# A minibinder against a DUF1643 domain protein

The target was a DUF1643 domain-containing protein from a Flavobacteriaceae bacterium.

Target sequence: MISKAEFSLDGHFRYSLSRIWENKLPKVLFIMLNPSIANSKKNDPTIRKIISYSKSWGFGGLYVGNLYSHISPYPKDIRLVKFDFEKKNIESIKKMQEITELTVYAWGNNEKIPNWLKSIIKKPYYIELSKKGTPKHPLYLKQNLKYRKLRL

Starting binder: MTKEELEEEIDRLEDELLDLGNQPNSKQTKEDEEREKKLFPALEYSEYIQTKEELEEIIKELEEMIKAYEERLKQ

The predicted pose of the binder on its target:
């Protein structure tokens, strides 16, 4: 498995993460909330679970982008970032979309779909939505689920 | 086993559990779903250093869940 990640020079932000296990099969992009410290160095439970989903769906690899690029377990920290870092985060998501077949939203129940993301993602999908229409986080979902097209 | 070896075993068992549960013919029960929804977030979001005893307990739980999947998949 080929594993890569792109970080800011100061190491506080992660713009992309990838895991490739079959280069000849299509790739999928996941949009999560923000990077955690654990999955910057090795696979954590979240990355293990989305690899398992992606394999079951017939993909040969995945990329991870985030609504917020700040590496932190605390939601308040992830919103206090300078504009330059967010611009690079958005650019990275655009690049990952160009090399993936579709995009799955999976950042959890506390963020609505941002307008900037709606404007750039051409093939948005989800696994499950909350009652409020937010895309549920994979750690709280059962196994053996399918991705579904996001219509609105 | 060392703490590091226990952590590596947990990683291996997590992958095995996920491989079994995501098979097209898996028979995931409500009990499986409830156990996994508690276990995986706990493994991800632990803010404390786990003891060897806690790691061994997690291994035992993972092995029990794997065994349950394997038994159902064979029948």
């Amino acid at each position: 498995m080929i594993s890569k990640a792109e970080f800011s020079l100061d190491g506080h932000f992660r713009y992309s993460l990838s895991r490739i296990w079959e280069n000849k099969l299509p790739k999928v992009l996941f949009i999560m909330l923000n990077p955690s410290i654990a999955n910057s160095k090795k696979n954590d439970p979240t990355i293990r679970k989305i690899i398992s989903y992606s394999k079951s769906w017939g993909f040969g690899g995945l990329y991870v982008g985030n609504l917020y690029s700040h590496i932190s377990p605390y939601p308040k920290d992830i919103r206090l970032v300078k504009f330059d870092f967010e611009k690079k985060n958005i650019e990275s998501i655009k690049k990952m979309q160009e090399i993936t077949e579709l995009t799955v939203y999976a950042w959890g129940n506390n963020e609505k779909i941002p307008n900037w993301l709606k404007s750039i993602i051409k093939k948005p999908y989800y696994i499950e939505l909350s009652k409020k229409g937010t895309p549920k986080h994979p750690l709280y979902l059962k196994q053996n689920l399918k991705y579904r097209k996001l219509r609105l | 086993m060392t703490k590091e070896e226990l952590e590596e075993e947990i990683d291996r068992l997590e992958d095995e559990l996920l491989d079994l549960g995501n098979q097209p013919n898996s028979k995931q029960t409500k009990e499986d779903e409830e156990r996994e929804k508690k276990l995986f977030p706990a493994l991800e979001y632990s803010e404390y250093i786990q003891t060897k005893e806690e790691l061994e307990e997690i291994i035992k739980e993972l092995e029990e869940m794997i065994k349950a999947y394997e038994e159902r998949l064979k029948q």

All structures and binding outcomes here are computed predictions, not measurements.

## 1. Leu17→Glu

Leu17→Glu made the modelled interaction much weaker than that of the starting design, the first incumbent. Leu17, in the binder's first helix, had only grazed the target's Gln143, yet the mutant could not be placed reliably on the target. So faint a contact does not explain the loss.

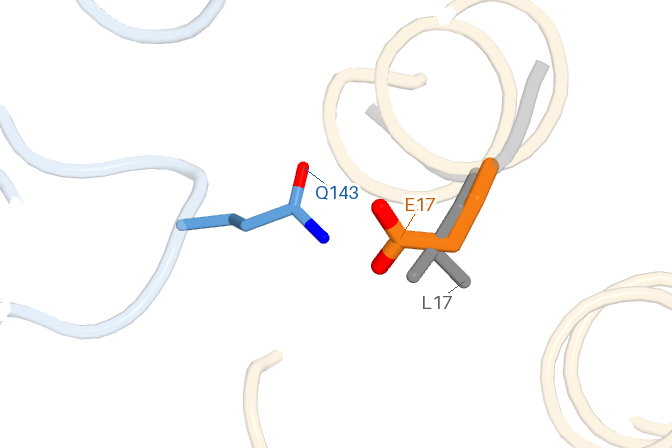
Leu17→Glu near target Gln143, overlaid on the incumbent's pose, with the old side chain gray, the new one orange and target residues blue. These views use one predicted model apiece and draw its polar contacts as dashes; the text goes by what most predictions agree on, which may be fewer bonds.

## 2. Asp11→Pro + Glu33→Arg + Phe40→Gln

With Asp11→Pro + Glu33→Arg + Phe40→Gln, the modelled interaction weakened sharply and no dependable pose emerged. Asp11 had formed a salt bridge with target Arg48. In the second helix, Glu33 had rested against target Lys142, and Phe40 had brushed target Pro45 and Leu139. Proline disrupts helices and arginine could repel the lysine, but the effects cannot be separated.

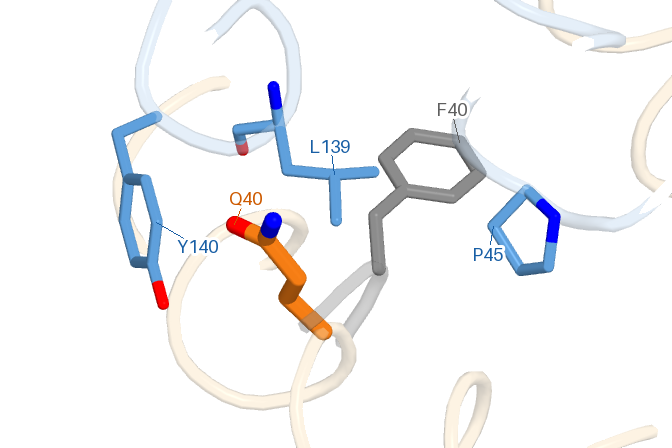
Phe40→Gln, overlaid on the incumbent's pose, with target Pro45, Leu139 and Tyr140.

## 3. Asp15→Asn

Asp15→Asn weakened the modelled interaction. The first-helix aspartate had made a salt bridge with target Arg48, which the neutral asparagine hardly reached. Binder Tyr45 gained a hydrogen bond to target His137, but that did not compensate. The two side chains are similar in size, so the charge was probably what mattered.

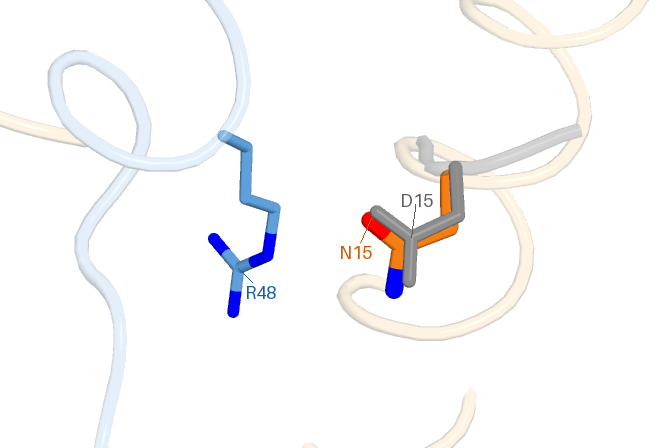
Asp15→Asn beside target Arg48.

## 4. Asn22→Thr + Lys37→Tyr + Glu47→Phe

The mutant Asn22→Thr + Lys37→Tyr + Glu47→Phe had a weaker modelled interaction. Asn22, late in the first helix, had hydrogen-bonded to the target's Ser52, Gln143 and Asn144 backbone, whereas the shorter threonine only skimmed them. Tyr37, in the second helix, kept lysine's packing on target Tyr140 but not on Leu141. In a binder loop, Phe47 lost glutamate's faint contact with target Tyr74. The missing hydrogen bonds are a plausible cause, though not an isolated one.

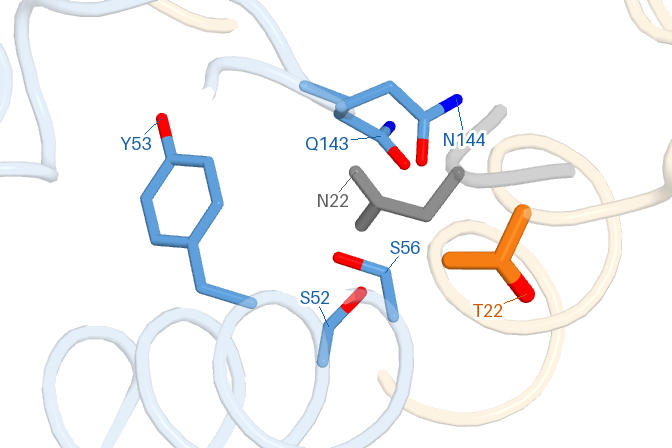
Asn22→Thr with target Ser52, Tyr53, Ser56, Gln143 and Asn144.

## 5. Leu18→Arg + Pro24→Thr + Lys37→Phe

Leu18→Arg + Pro24→Thr + Lys37→Phe left the modelled interaction far weaker, with no trustworthy pose. Leu18, in the first helix, had nestled among target Arg48, Lys49, Ser52 and Gln143, where another positive charge would probably be unwelcome. Loop residue Pro24 had been at the fringe, near target Asn144, and Lys37 had lain on target Tyr140 and Leu141. Any of the changes could have contributed.

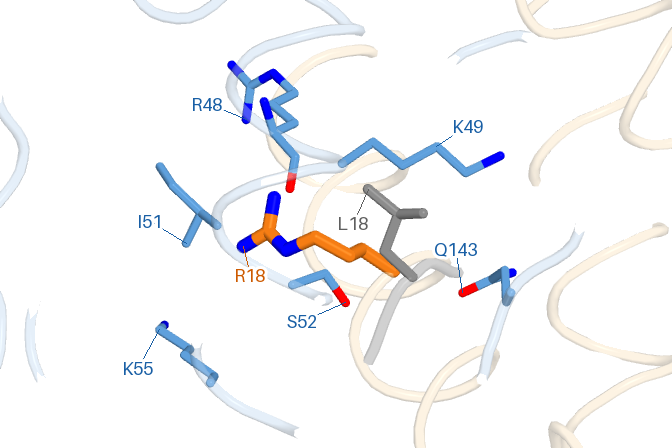
Leu18→Arg, overlaid on the incumbent's pose, with target residues including Arg48, Lys49, Ser52 and Gln143.

## 6. Gln28→Glu

Gln28→Glu greatly weakened the modelled interaction, and the mutant's placement became uncertain. From the loop between the binder's helices, Gln28 had packed against target Lys142 and hydrogen-bonded to the Gln143 backbone. Glutamate might seem a good partner for lysine, but it lacks glutamine's amide donor, which that bond may have needed.

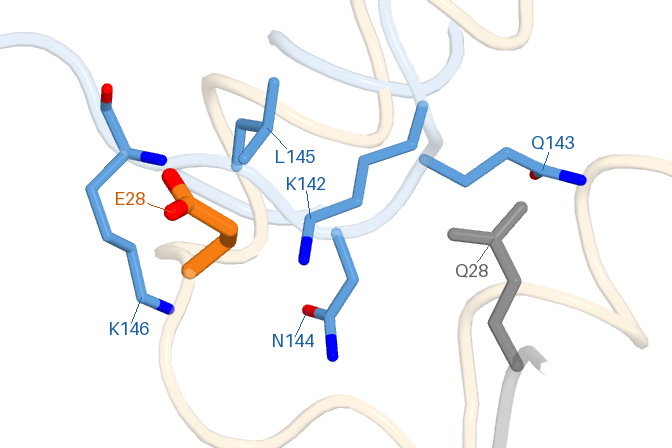
Gln28→Glu, overlaid on the incumbent's pose, with target residues including Lys142, Gln143 and Asn144.

## 7. Gln28→Arg

Under Gln28→Arg the modelled interaction was also much weaker, again without a reliable pose. Arginine can donate hydrogen bonds, but it is longer and would bring positive charge toward target Lys142. Since both charges fared badly, this loop position seemed to suit a neutral amide of glutamine's reach.

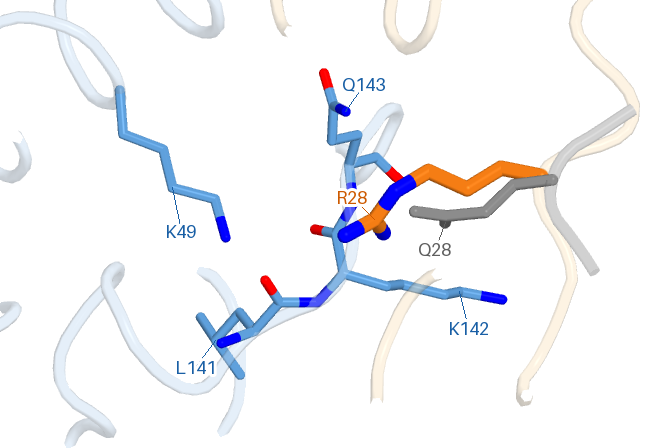
Gln28→Arg, overlaid on the incumbent's pose, with target Lys49, Leu141, Lys142 and Gln143.

## 8. Asn22→Gly + Ser26→Thr + Gln28→Ser

Asn22→Gly + Ser26→Thr + Gln28→Ser produced a far weaker modelled interaction in a different pose. Gly22 made no lasting contact. Loop positions 26 and 28, formerly beside the target's Lys142–Asn144 stretch, now just brushed its N-terminus. Removing both amides may have released this end of the binder.

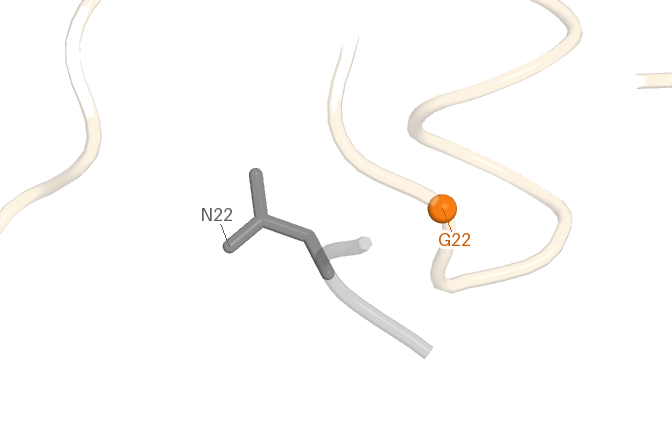
Asn22→Gly, with the old binder overlaid on the new pose and no target residue near enough to draw.

## 9. Glu14→Leu

Glu14→Leu strengthened the modelled interaction, and this mutant became the incumbent. The first-helix glutamate had formed a salt bridge with target Arg48. Leucine gave that up but still packed on the arginine and also reached target Pro45. Binder Asp15 now packed on Arg48 too, and binder Phe40 on target Lys49. With the binder's Asp11 and Asp15 already pairing with the arginine, covering nonpolar surface was probably worth more than another acid.

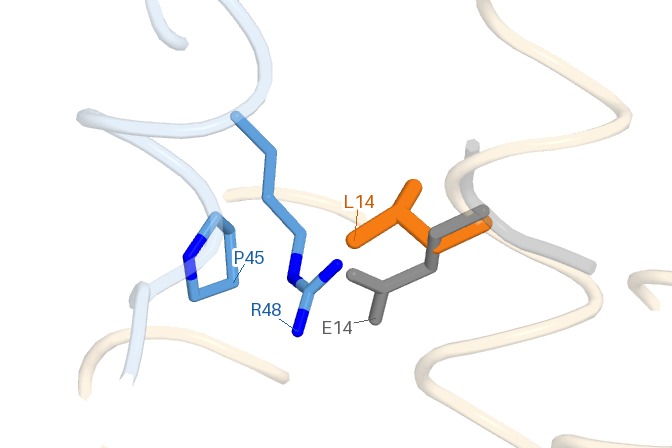
Glu14→Leu with target Pro45 and Arg48.

## 10. Glu33→Trp

Glu33→Trp left the modelled interaction about the same, so it was not kept. In the incumbent, Glu33 made a salt bridge with target Lys142. Tryptophan instead spread across target Tyr140, Leu141 and Lys142, while binder Lys37 lost its packing on Tyr140 and Leu141, and binder Leu18 lost target Gln143. The ring seems to have replaced contacts rather than added to them.

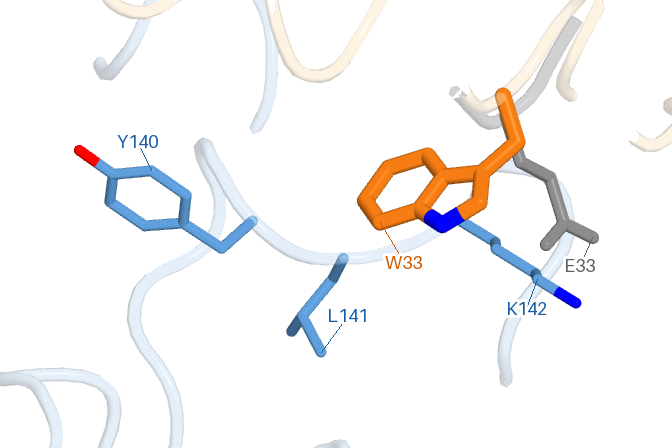
Glu33→Trp with target Tyr140, Leu141 and Lys142.

## 11. Asp11→Glu + Leu14→Met + Pro41→Arg

With Asp11→Glu + Leu14→Met + Pro41→Arg, the modelled interaction grew stronger, and all three changes passed into the new incumbent. The longer Glu11 kept the salt bridge to target Arg48 and added one to Lys42. Met14 packed on target Pro45 but no longer on Arg48. In the second helix, Arg41 preserved proline's packing on target Leu139 and Tyr140 and added a hydrogen bond to the Leu139 backbone.

Elsewhere, the binder's Asp19 gained a hydrogen bond to target Ser52, its Asn22 packed on target Gln143 and its Phe40 on target Pro45, while its Glu36 let go of Gln143. No single change can claim the gain.

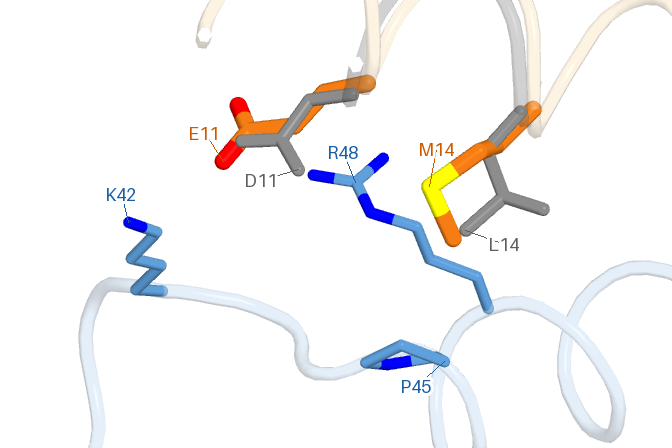
Asp11→Glu and Leu14→Met with target Lys42, Pro45 and Arg48.

## 12. Leu18→Gln + Asn22→His + Pro24→Asn

The modelled interaction became much weaker with Leu18→Gln + Asn22→His + Pro24→Asn, and no convincing pose remained. Glutamine put a polar group where leucine had packed against the target's Arg48–Ser52 stretch. Histidine may not have reproduced asparagine's hydrogen bonds to target Ser52 and the Asn144 backbone, and losing proline may have loosened the binder's loop. These possibilities were not separated.

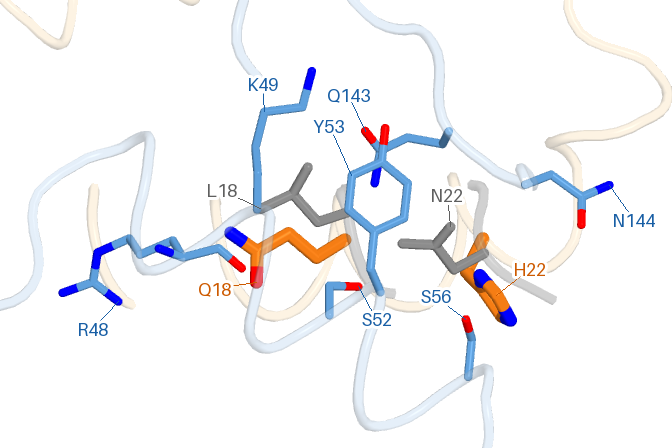
Leu18→Gln and Asn22→His, overlaid on the incumbent's pose, with target residues including Lys49, Ser52, Gln143 and Asn144.

## 13. Phe40→Trp

Phe40→Trp made the modelled interaction far weaker. Phenylalanine had packed on target Pro45 and Lys49, whereas tryptophan lay against Leu139. Binder Gln28 picked up contacts with target Lys142 and Gln143, but the binder's Leu18 and Asn22 both lost packing on Gln143, and Asn22 also lost target Ser56. The larger ring probably did not fit and shifted the interface.

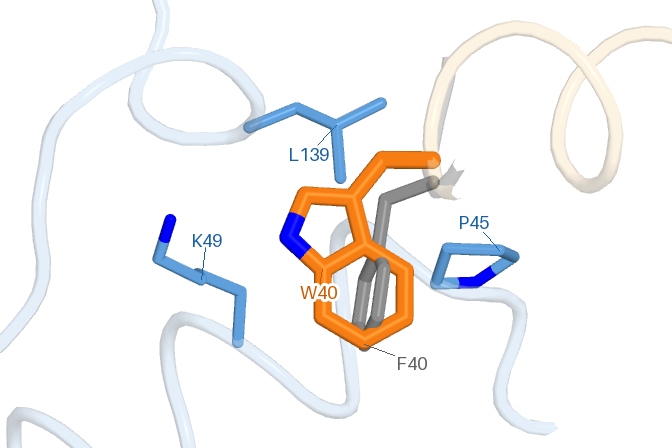
Phe40→Trp with target Pro45, Lys49 and Leu139.

## 14. Leu18→Asp + Arg41→Asn + Glu44→Gln

Leu18→Asp + Arg41→Asn + Glu44→Gln brought a steep weakening of the modelled interaction and no credible pose. Aspartate removed leucine's nonpolar bulk, and asparagine may have been too short for arginine's bond to the target's Leu139 backbone. Glu44, in the second helix, had hydrogen-bonded to the side chain and backbone of target Thr46, despite sitting near the like charge of target Asp44. Any benefit from neutralizing it was hidden in this combination.

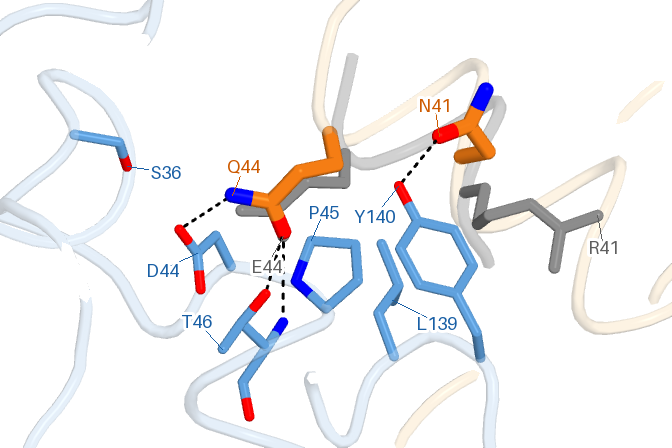
Glu44→Gln and Arg41→Asn with target residues including Asp44, Thr46, Leu139 and Tyr140.

## 15. Leu18→Ile + Asp19→Glu + Glu47→Asp

Although chemically conservative, Leu18→Ile + Asp19→Glu + Glu47→Asp greatly weakened the modelled interaction. Ile18 still packed on target Arg48, Lys49 and Gln143, but lost both the packing and the backbone hydrogen bond to Ser52. Glu19 lost aspartate's hydrogen bond to the same serine, and Asp47 packed on target Ile37 instead of grazing Tyr74. Binder Glu36 regained its bond to target Gln143, but the slackened hold on Ser52 may have mattered more.

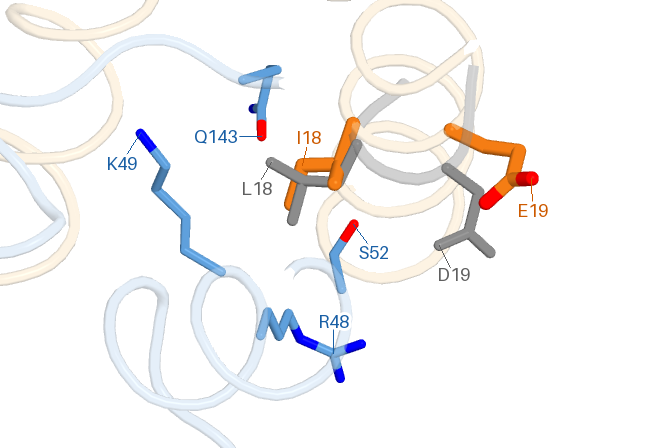
Leu18→Ile and Asp19→Glu with target Arg48, Lys49, Ser52 and Gln143.

## 16. Leu18→Met

Leu18→Met alone gave a much weaker modelled interaction. Methionine kept most of leucine's contacts, including the backbone hydrogen bond to target Ser52, but stopped packing on that serine. The binder's Phe40 came away from target Pro45 and Lys49, and its Asn22 from target Ser56. New hydrogen bonds to target Gln143 and Asn144 did not offset this. The site appeared to need leucine's shape as well as its hydrophobicity.

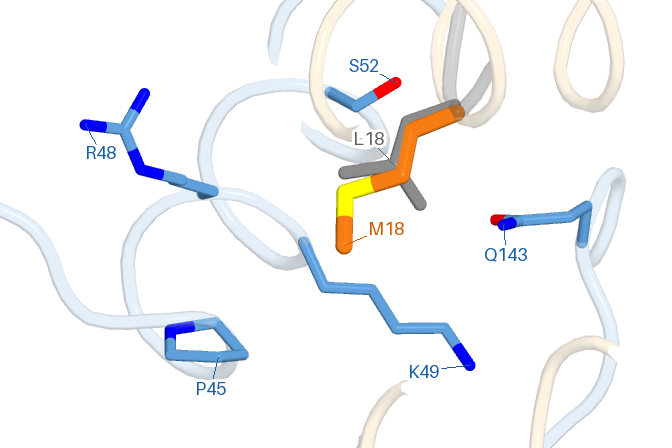
Leu18→Met with target Pro45, Arg48, Lys49, Ser52 and Gln143.

## What the target wants

The best design was mutant 11, which differed from the start by Asp11→Glu + Glu14→Met + Pro41→Arg. Its modelled interaction was far stronger than the starting binder's, and its interface was predicted with confidence.

Final binder: MTKEELEEEIERLMDELLDLGNQPNSKQTKEDEEREKKLFRALEYSEYIQTKEELEEIIKELEEMIKAYEERLKQ

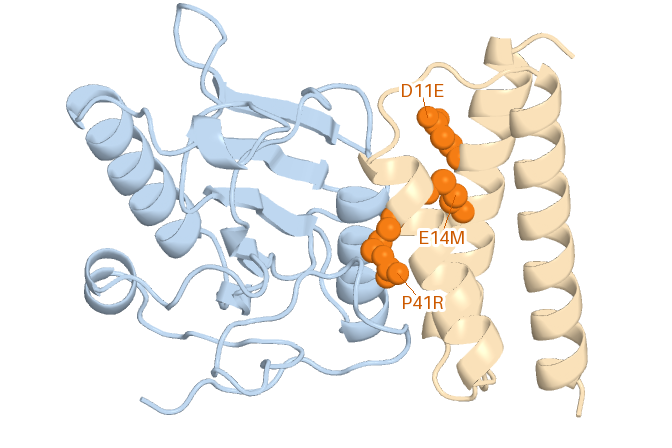
The final complex, with the target pale blue, the binder pale orange and side chains that differ from the start as orange spheres.

On the binder's first helix, the predictions favor acids at 11 and 15 facing target Arg48, and leucine or methionine at 14 over target Pro45. They favor leucine at 18, with Asp19 and Asn22 hydrogen-bonding to target Ser52, although those two were only changed in combinations.

On the second helix, they favor phenylalanine at 40 against target Pro45 and Lys49. The best model also used binder Lys37 and Arg41 along the target's Leu139–Leu141 loop, and binder Glu44 at target Thr46. Binder position 33 accepted either glutamate or tryptophan.

The predictions argue against neutralizing binder Asp15, enlarging Phe40 or replacing Leu18, even with another hydrophobic residue. They also disfavor glutamate at 17 and either charge at 28, at least in the starting design, even though neither position was a main contact in the final model.